# A minibinder for a Clostridium DUF2004 domain-containing protein

The target was a DUF2004 domain-containing protein from Clostridium.

Target sequence: MKSSDIIEYLEQNGLEEVEQLEQNDEYILIKFFYDFDKDEVKAAENYANEECDFEADSDEWYDEFYMPYLKDIALDNVEGIIEDAMEELDIEGKYRQMENDSKSLGYIKFIVVFTKIDSEIDLDEVLNDFND

Starting binder sequence: HETPEEKKERKVGKLMRRVGHFIAVARVILEQEAKGELKEKVKELIRKAKELFDKIKYDPDVDLWAAFARFKELQAEFKKLAAER

Computed backbone of the complex, before any changes:
């Protein structure tokens, strides 16, 4: 299980600022970002405008329609990329969304831990113990 | 604890949502920027993506590996078309 192969795979699938945080004989911990492009932002705006009558600057429009839809785009894609990486590289992984540094959603920050298929490591514990 | 059947249903649902998001994003180009030949190419891309979406949603015997490979092809085509605008 080579960290460089995993990082290259994630970068080739469009994930940004892919950075190894830890590596040992048991696991590899990686941080990355999903950056929204202008088409994705616009699609989320269109969704929110179609699904409600609230004004675009309103809390309801933003919190109940725009933000959940935009986040779902990222979460669905990231999960798909990671599941594909697990199959292509014959590894096991689990990821979590990290809190952004600001309220503005230009990107979503993630961490992911990978290990060998037959590892007995509790990936949730590795993720739970991480503090950035 | 997830059975093989439950795992397949979860993966089907996720791929279906990804294809749906893809269609929504492609429609942005169609509605706002595409003209002439590019517009027709984006329309055809959307038609292909809707066909894939329907197959995933309605075909209980769908081959997920083939569906995922097809989705990757559509994503690559979209990148090329988006770069032409």
């Amino acid at each position: 299980m080579k960290s460089s192969d995993i990082i290259e795979y994630l970068e080739q699938n469009g994930l940004e600022e892919v950075e190894q945080l830890e590596q040992n004989d048991e696991y590899i911990l990686i941080k990355f970002f999903y950056d929204f492009d202008k088409d994705e932002v616009k699609a989320a705006e269109n969704y929110a405008n179609e699904e409600c009558d609230f004004e675009a600057d309103s809390d309801e429009w933003y919190d109940e329609f725009y933000m959940p839809y935009l986040k779902d785009i990222a979460l669905d894609n990231v999960e798909g990329i990671i599941e594909d990486a697990m199959e292509e590289l014959d590894i096991e992984g689990k990821y979590r969304q990290m809190e952004n540094d600001s309220k503005s959603l230009g990107y979503i920050k993630f961490i992911v831990v990978f290990t060998k298929i037959d590892s007995e490591i509790d990936l949730d514990e590795v993720l739970n113990d991480f503090n950035d | 604890h997830e059975t093989p059947e439950e795992k397949k249903e979860r993966k089907v649902g996720k791929l279906m949502r990804r294809v749906g998001h893809f269609i929504a994003v492609a429609r942005v180009i169609l509605e706002q920027e595409a003209k002439g030949e590019l517009k027709e190419k984006v329309k055809e891309l959307i038609r292909k993506a809707k066909e894939l979406f329907d197959k995933i949603k309605y075909d209980p015997d769908v081959d997920l590996w083939a569906a995922f490979a097809r989705f990757k092809e559509l994503q690559a085509e979209f990148k090329k078309l988006a770069a032409e605008r």

All structures and outcomes described here were predicted by computation, and none was measured in an experiment.

## Round 1: V25L and R27L

Together, V25L and R27L were predicted to destabilize the complex relative to the starting design. In the binder's first helix, Val25 had rested against the target's Asp39 and Glu40, while Arg27 had no steady partner. The variant could not be placed on the target with confidence, so its contacts offered no explanation, and neither change could be blamed alone. The starting design remained the running best.

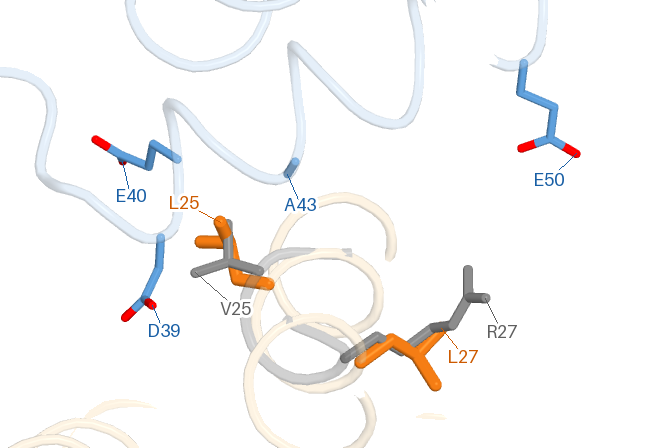
V25L and R27L with the target's Asp39, Glu40, Ala43 and Glu50, showing old side chains in gray, new ones in orange and target residues in blue. Dashes in these pictures mark polar contacts in a single prediction; the text counts only contacts that most of the models share.

## Round 2: F68K

F68K, in the binder's third helix, was predicted to stabilize the complex. Phe68 had lain against the target's Asp84, whereas Lys68 formed a salt bridge with nearby Glu87. A flexible, positively charged side chain probably suited this acidic patch better than an aromatic ring. Although the binder's Arg10 lost its salt bridge to the target's Glu79, the variant became the running best.

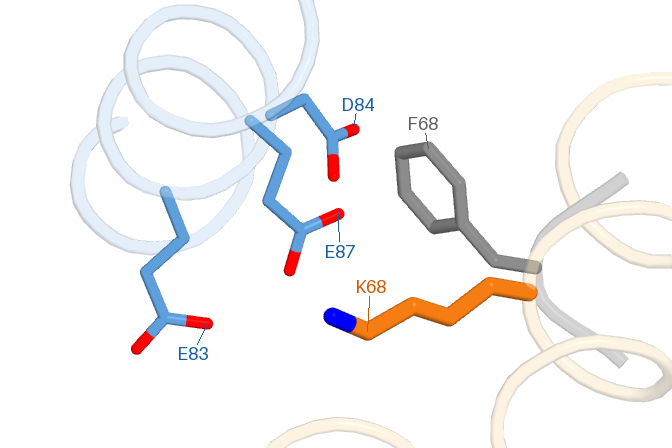
F68K beside the target's Glu83, Asp84 and Glu87.

## Round 3: R18I

With R18I, the predicted complex was greatly destabilized. From the binder's first helix, Arg18 had touched the target's Asp76, Asn77 and Gly80 and made a hydrogen bond to Asn77. Ile18 reached only Asp76, and the binder's Lys14 switched its salt bridge from the target's Glu79 to Glu83. Isoleucine's short, nonpolar side chain cannot form hydrogen bonds, which plausibly accounted for the loss. Arg18 was retained.

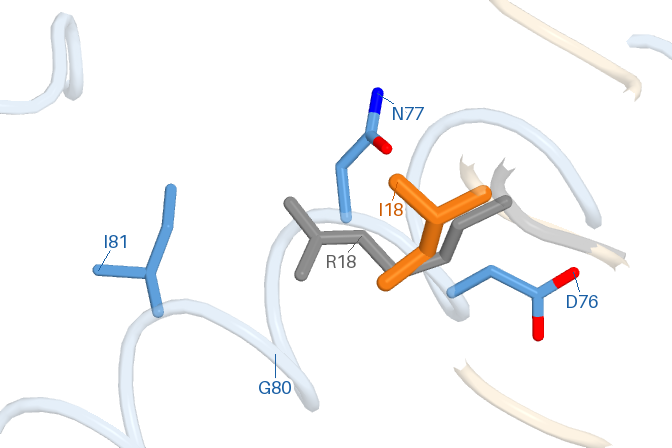
R18I with the target's Asp76, Asn77, Gly80 and Ile81.

## Round 4: R18N

R18N was predicted to destabilize the complex severely and was set aside. No reliable bound arrangement emerged, leaving the contacts of the binder's Asn18 unknown. Asparagine can donate hydrogen bonds but lacks arginine's length and charge, so polarity alone seemed insufficient opposite the target's Asp76 and Asn77.

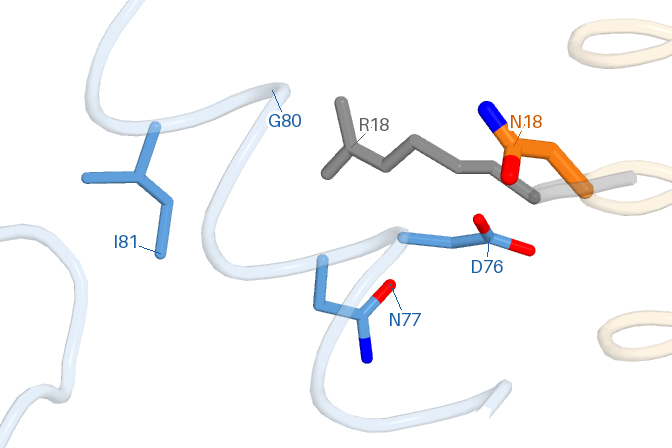
R18N near the target's Asp76, Asn77, Gly80 and Ile81.

## Round 5: V28R

For V28R, in the binder's first helix, the prediction was a large destabilization. Val28 had nestled against the target's Asp39, Lys42 and Ala43; Arg28 kept only Ala43 of these and added Asn46. Elsewhere, the binder's Lys14 and Ile29 gained contacts with the target's Glu83 and Asp39, respectively, but Arg18 left the target's Gly80 and Lys72 lost its salt bridge to Asp84.

A long, positive side chain may have fitted poorly beside the target's Lys42 and shifted the whole binder. The running best kept its valine.

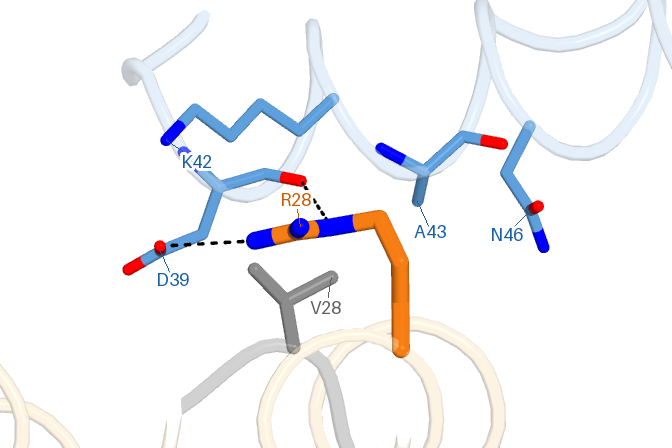
V28R among the target's Asp39, Lys42, Ala43 and Asn46.

## Round 6: H21I

H21I strongly destabilized the modelled complex and was dropped. His21, midway along the binder's first helix, had contacted the target's Tyr69, Asp72, Ile73 and Asp76, with a hydrogen bond to Asp76. The variant's position on the target was uncertain. A reasonable inference was that this partly nonpolar, partly acidic site suited a flat, hydrogen-bonding ring better than a branched hydrocarbon.

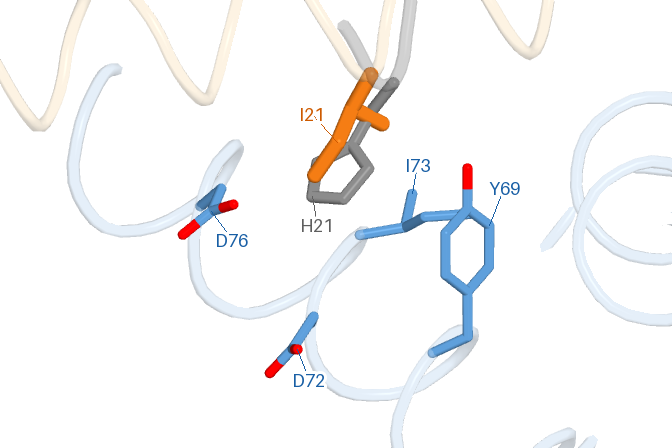
H21I with the target's Tyr69, Asp72, Ile73 and Asp76.

## Round 7: R18P and H21F

Combining R18P with H21F was predicted to destabilize the complex greatly. The pair removed the binder side chains that had hydrogen-bonded to the target's Asn77 and Asp76, and no dependable binding geometry was found. Proline tends to disrupt a helix, and phenylalanine lacks histidine's polar ring nitrogens. Either could have contributed, and neither was carried forward.

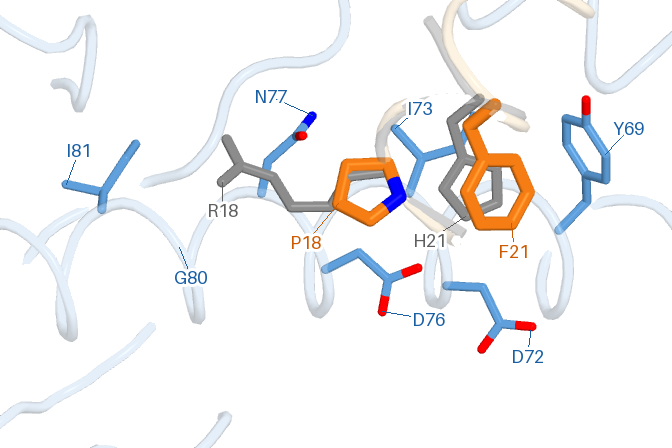
R18P and H21F with target residues including Tyr69, Ile73, Asp76, Asn77 and Gly80.

## Round 8: R18Y

R18Y brought a large predicted destabilization, so the running best stood. The contacts of the binder's Tyr18 could not be assigned with confidence. Tyrosine is long and can form hydrogen bonds, but it is neutral and comparatively rigid. Taken with the other replacements, it suggested that the site around the target's Asp76 and Asn77 favored arginine's combination of flexible reach, hydrogen-bond donors and positive charge.

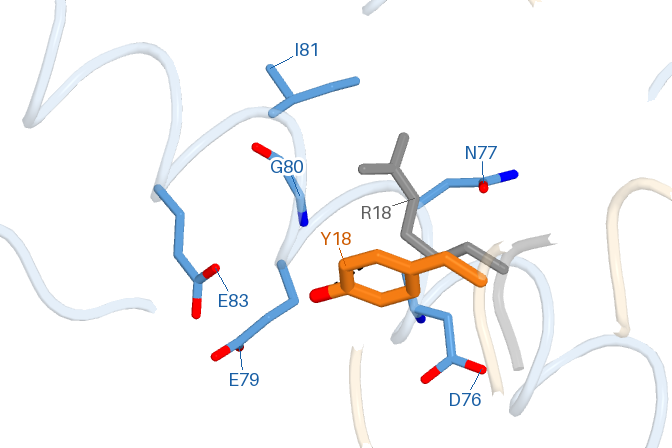
R18Y alongside the target's Asp76, Asn77, Glu79, Gly80, Ile81 and Glu83.

## Round 9: K72Y

K72Y, in the binder's third helix, was predicted to destabilize the complex. Lys72 had formed a salt bridge with the target's Asp84; Tyr72 leaned on that residue and hydrogen-bonded to it. The binder's Lys14 also gained a salt bridge to the target's Glu83, and its Ile29 replaced Val28 against the target's Asp39. These additions apparently did not repay the loss of a positive charge beside Asp84, and the change was discarded.

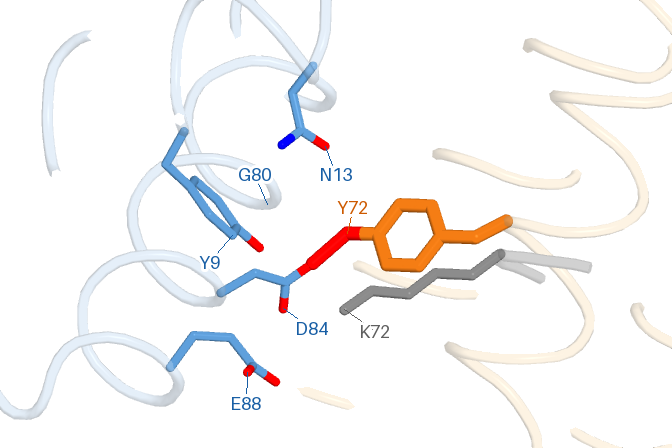
K72Y with the target's Tyr9, Asn13, Gly80, Asp84 and Glu88.

## Round 10: K14H and K68M

The pair K14H and K68M destabilized the computed complex and was not kept. In the binder's first helix, Lys14 had lain along the target's Glu79 and formed a salt bridge with it. His14 gave up that bridge, touching Glu79 and Asp76 and hydrogen-bonding to the Asp76 backbone.

The binder's Met68 only grazed the target's Asp84, where Lys68 had paired with Glu87, and Arg18 slipped away from the target's Gly80. Removing positive charge opposite an acidic surface may have been costly, but this round did not separate the two changes.

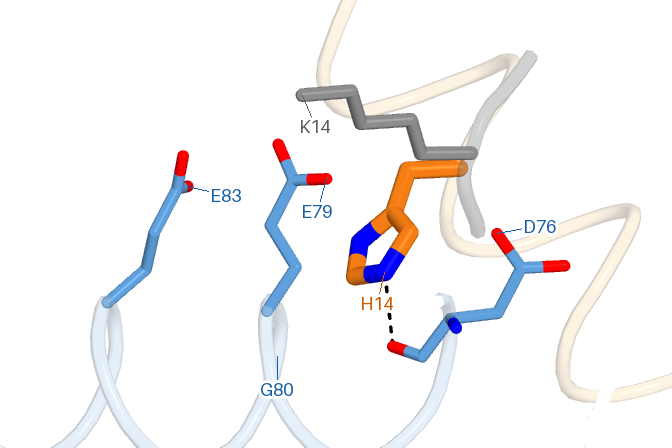
K14H near the target's Asp76, Glu79, Gly80 and Glu83.

## Round 11: K14L

K14L was predicted to stabilize the complex greatly. The binder's Leu14 surrendered the salt bridge to the target's Glu79 but stayed against that residue and also met Asp76. Acidic side chains have nonpolar carbons in their stems, and leucine may have covered these without the cost of stripping water from a charged group. Its strong preference for helices could also have helped. The running best now carried F68K and K14L.

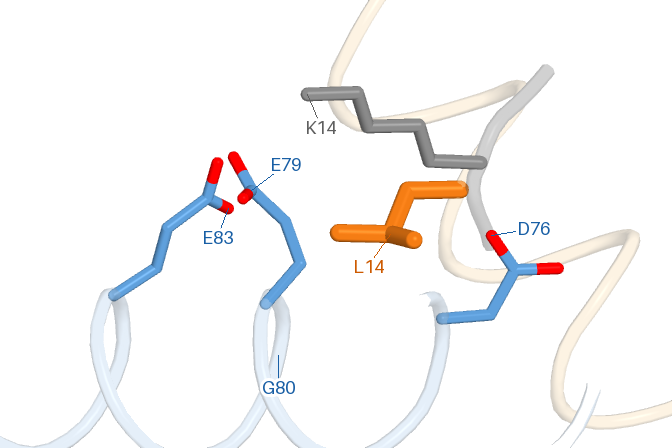
K14L beside the target's Asp76, Glu79, Gly80 and Glu83.

## Round 12: L14H

After L14H, the complex was predicted to be far less stable. Like leucine, the binder's His14 contacted the target's Asp76 and Glu79, and it added a hydrogen bond to the Asp76 backbone. Histidine and lysine had thus each offered a polar interaction here and each fared much worse than leucine, suggesting that nonpolar fit mattered more. Leu14 stayed.

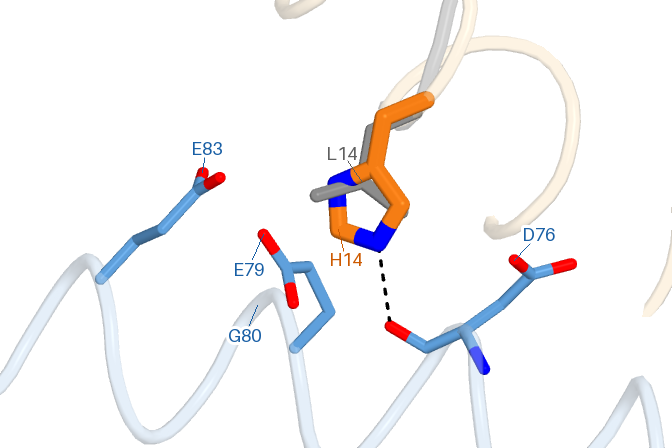
L14H with the target's Asp76, Glu79, Gly80 and Glu83.

## Round 13: R17Q and R18Q

Made together, R17Q and R18Q were predicted to destabilize the complex sharply. In the binder's first helix, Arg17 had pressed against the target's Asp76 in a salt bridge, while Gln17 scarcely reached it. Gln18 still met Asp76 but lost arginine's contacts with the target's Asn77 and Gly80, including the hydrogen bond. Shorter, neutral side chains probably served this site poorly, though the separate cost of R17Q remained unknown. Both arginines were retained.

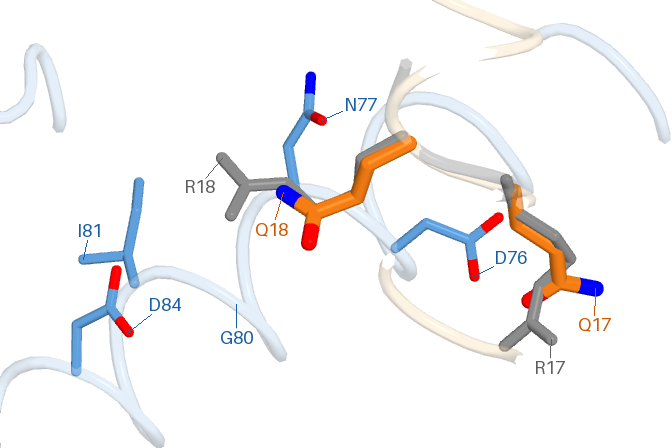
R17Q and R18Q with the target's Asp76, Asn77, Gly80, Ile81 and Asp84.

## Round 14: K11L and F78W

K11L and F78W jointly stabilized the predicted complex. In the binder's first helix, Leu11 exchanged lysine's salt bridge to the target's Glu87 for close contact with Glu83. In the third helix, Phe78 had only brushed the target's Asp39, whereas Trp78 settled against it and made a hydrogen bond, as an indole NH allows.

Nearby, the binder's Val25 gained contact with the target's Ala43, and the target's Asn46 acquired contact with Val28 and a hydrogen bond with Gln32. The binder may have seated more closely, although neither change could take the credit alone. Both joined the running best.

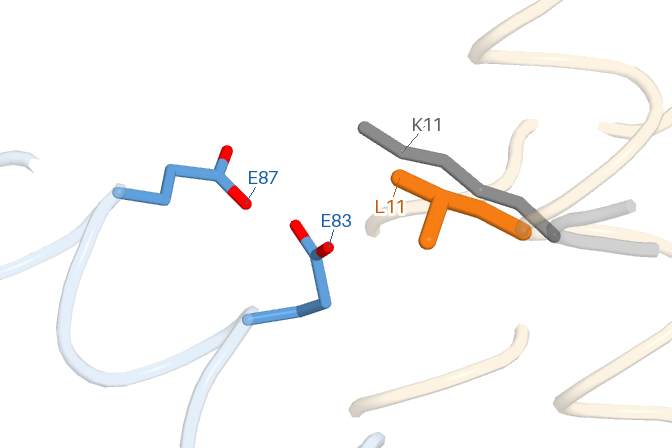
K11L near the target's Glu83 and Glu87.

## Round 15: V25W

V25W was predicted to destabilize the complex and was left behind. The binder's Val25 had fitted against the target's Asp39, Glu40 and Ala43, but the much larger Trp25 touched only Asp39. The site seemed to favor a compact side chain, a reading consistent with the paired change that had placed leucine here in round 1.

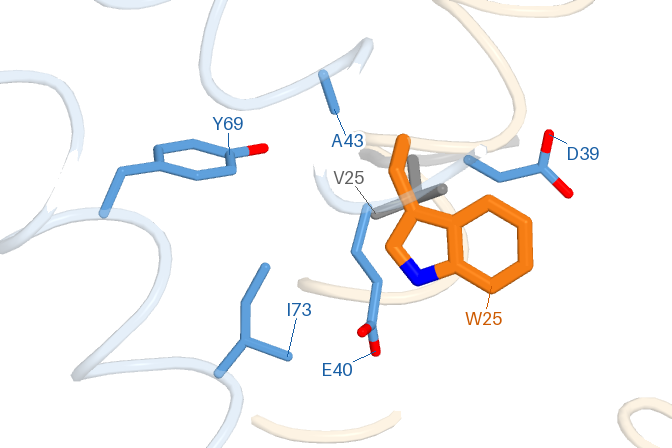
V25W among the target's Asp39, Glu40, Ala43, Tyr69 and Ile73.

## Round 16: Q32L and A82L

Q32L with A82L left the predicted stability essentially unchanged. In the binder's first helix, Leu32 lay against the target's Asn46 in place of glutamine's hydrogen bond. In the third helix, Leu82 made fuller contact with the target's Asp39 than alanine had. The changes may each have been neutral or may have offset one another, and neither was adopted.

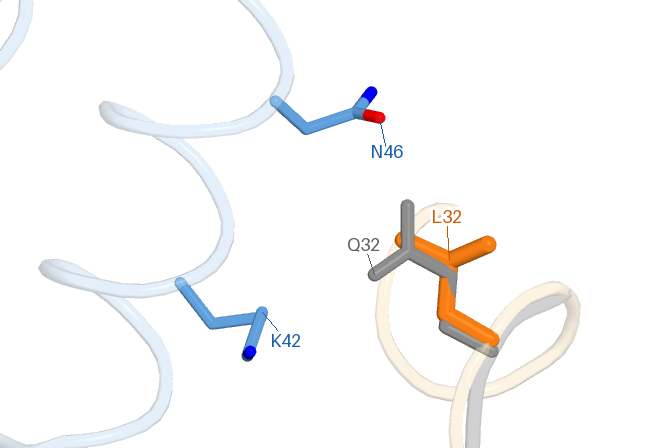
Q32L beside the target's Lys42 and Asn46.

## The final design

The best design overall came from round 14 and carried K11L, K14L, F68K and F78W. Its interface was modelled with confidence, and its complex was predicted to be far more stable than that of the starting design.

Final binder sequence: HETPEEKKERLVGLLMRRVGHFIAVARVILEQEAKGELKEKVKELIRKAKELFDKIKYDPDVDLWAAKARFKELQAEWKKLAAER

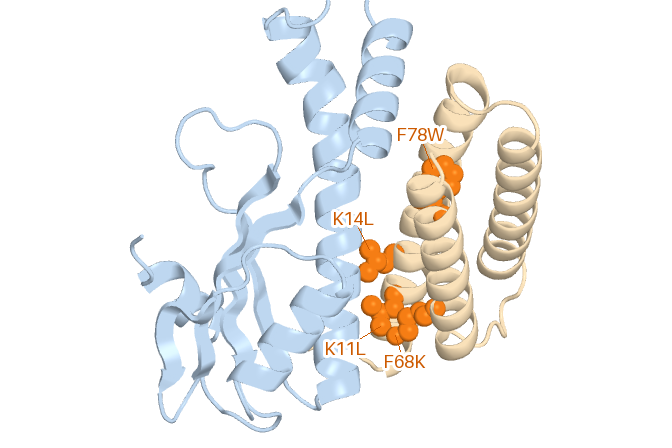
The whole final complex, with the target in pale blue, the binder in pale orange and side chains that differ from the start as orange spheres.

## What the target wants from a binder

The predictions favored a polar center on the binder's first helix, with Arg18 hydrogen-bonded to the target's Asn77, and His21 and Arg17 engaging Asp76. The evidence was strongest for Arg18, where every replacement was very costly; Arg17 was never changed alone.

On either side, they favored nonpolar binder residues: leucine at 14 against the target's Asp76 and Glu79, and compact valines at 25 and 28 around the target's Ala43. The binder's Leu11 and Trp78, facing the target's Glu83 and Asp39, were favored as a pair. On the third helix, lysine was preferred at 68 and 72, although in the final complex Lys68 bridged the target's Asp84 and Glu87 while Lys72 showed no steady contact.

The predictions argued against replacing the binder's Arg18 or His21, adding bulk at 25 or 28, and putting histidine at 14. Even on this acidic surface, positive charge was favored only at particular positions, and an added hydrogen bond did not guarantee a more stable predicted complex.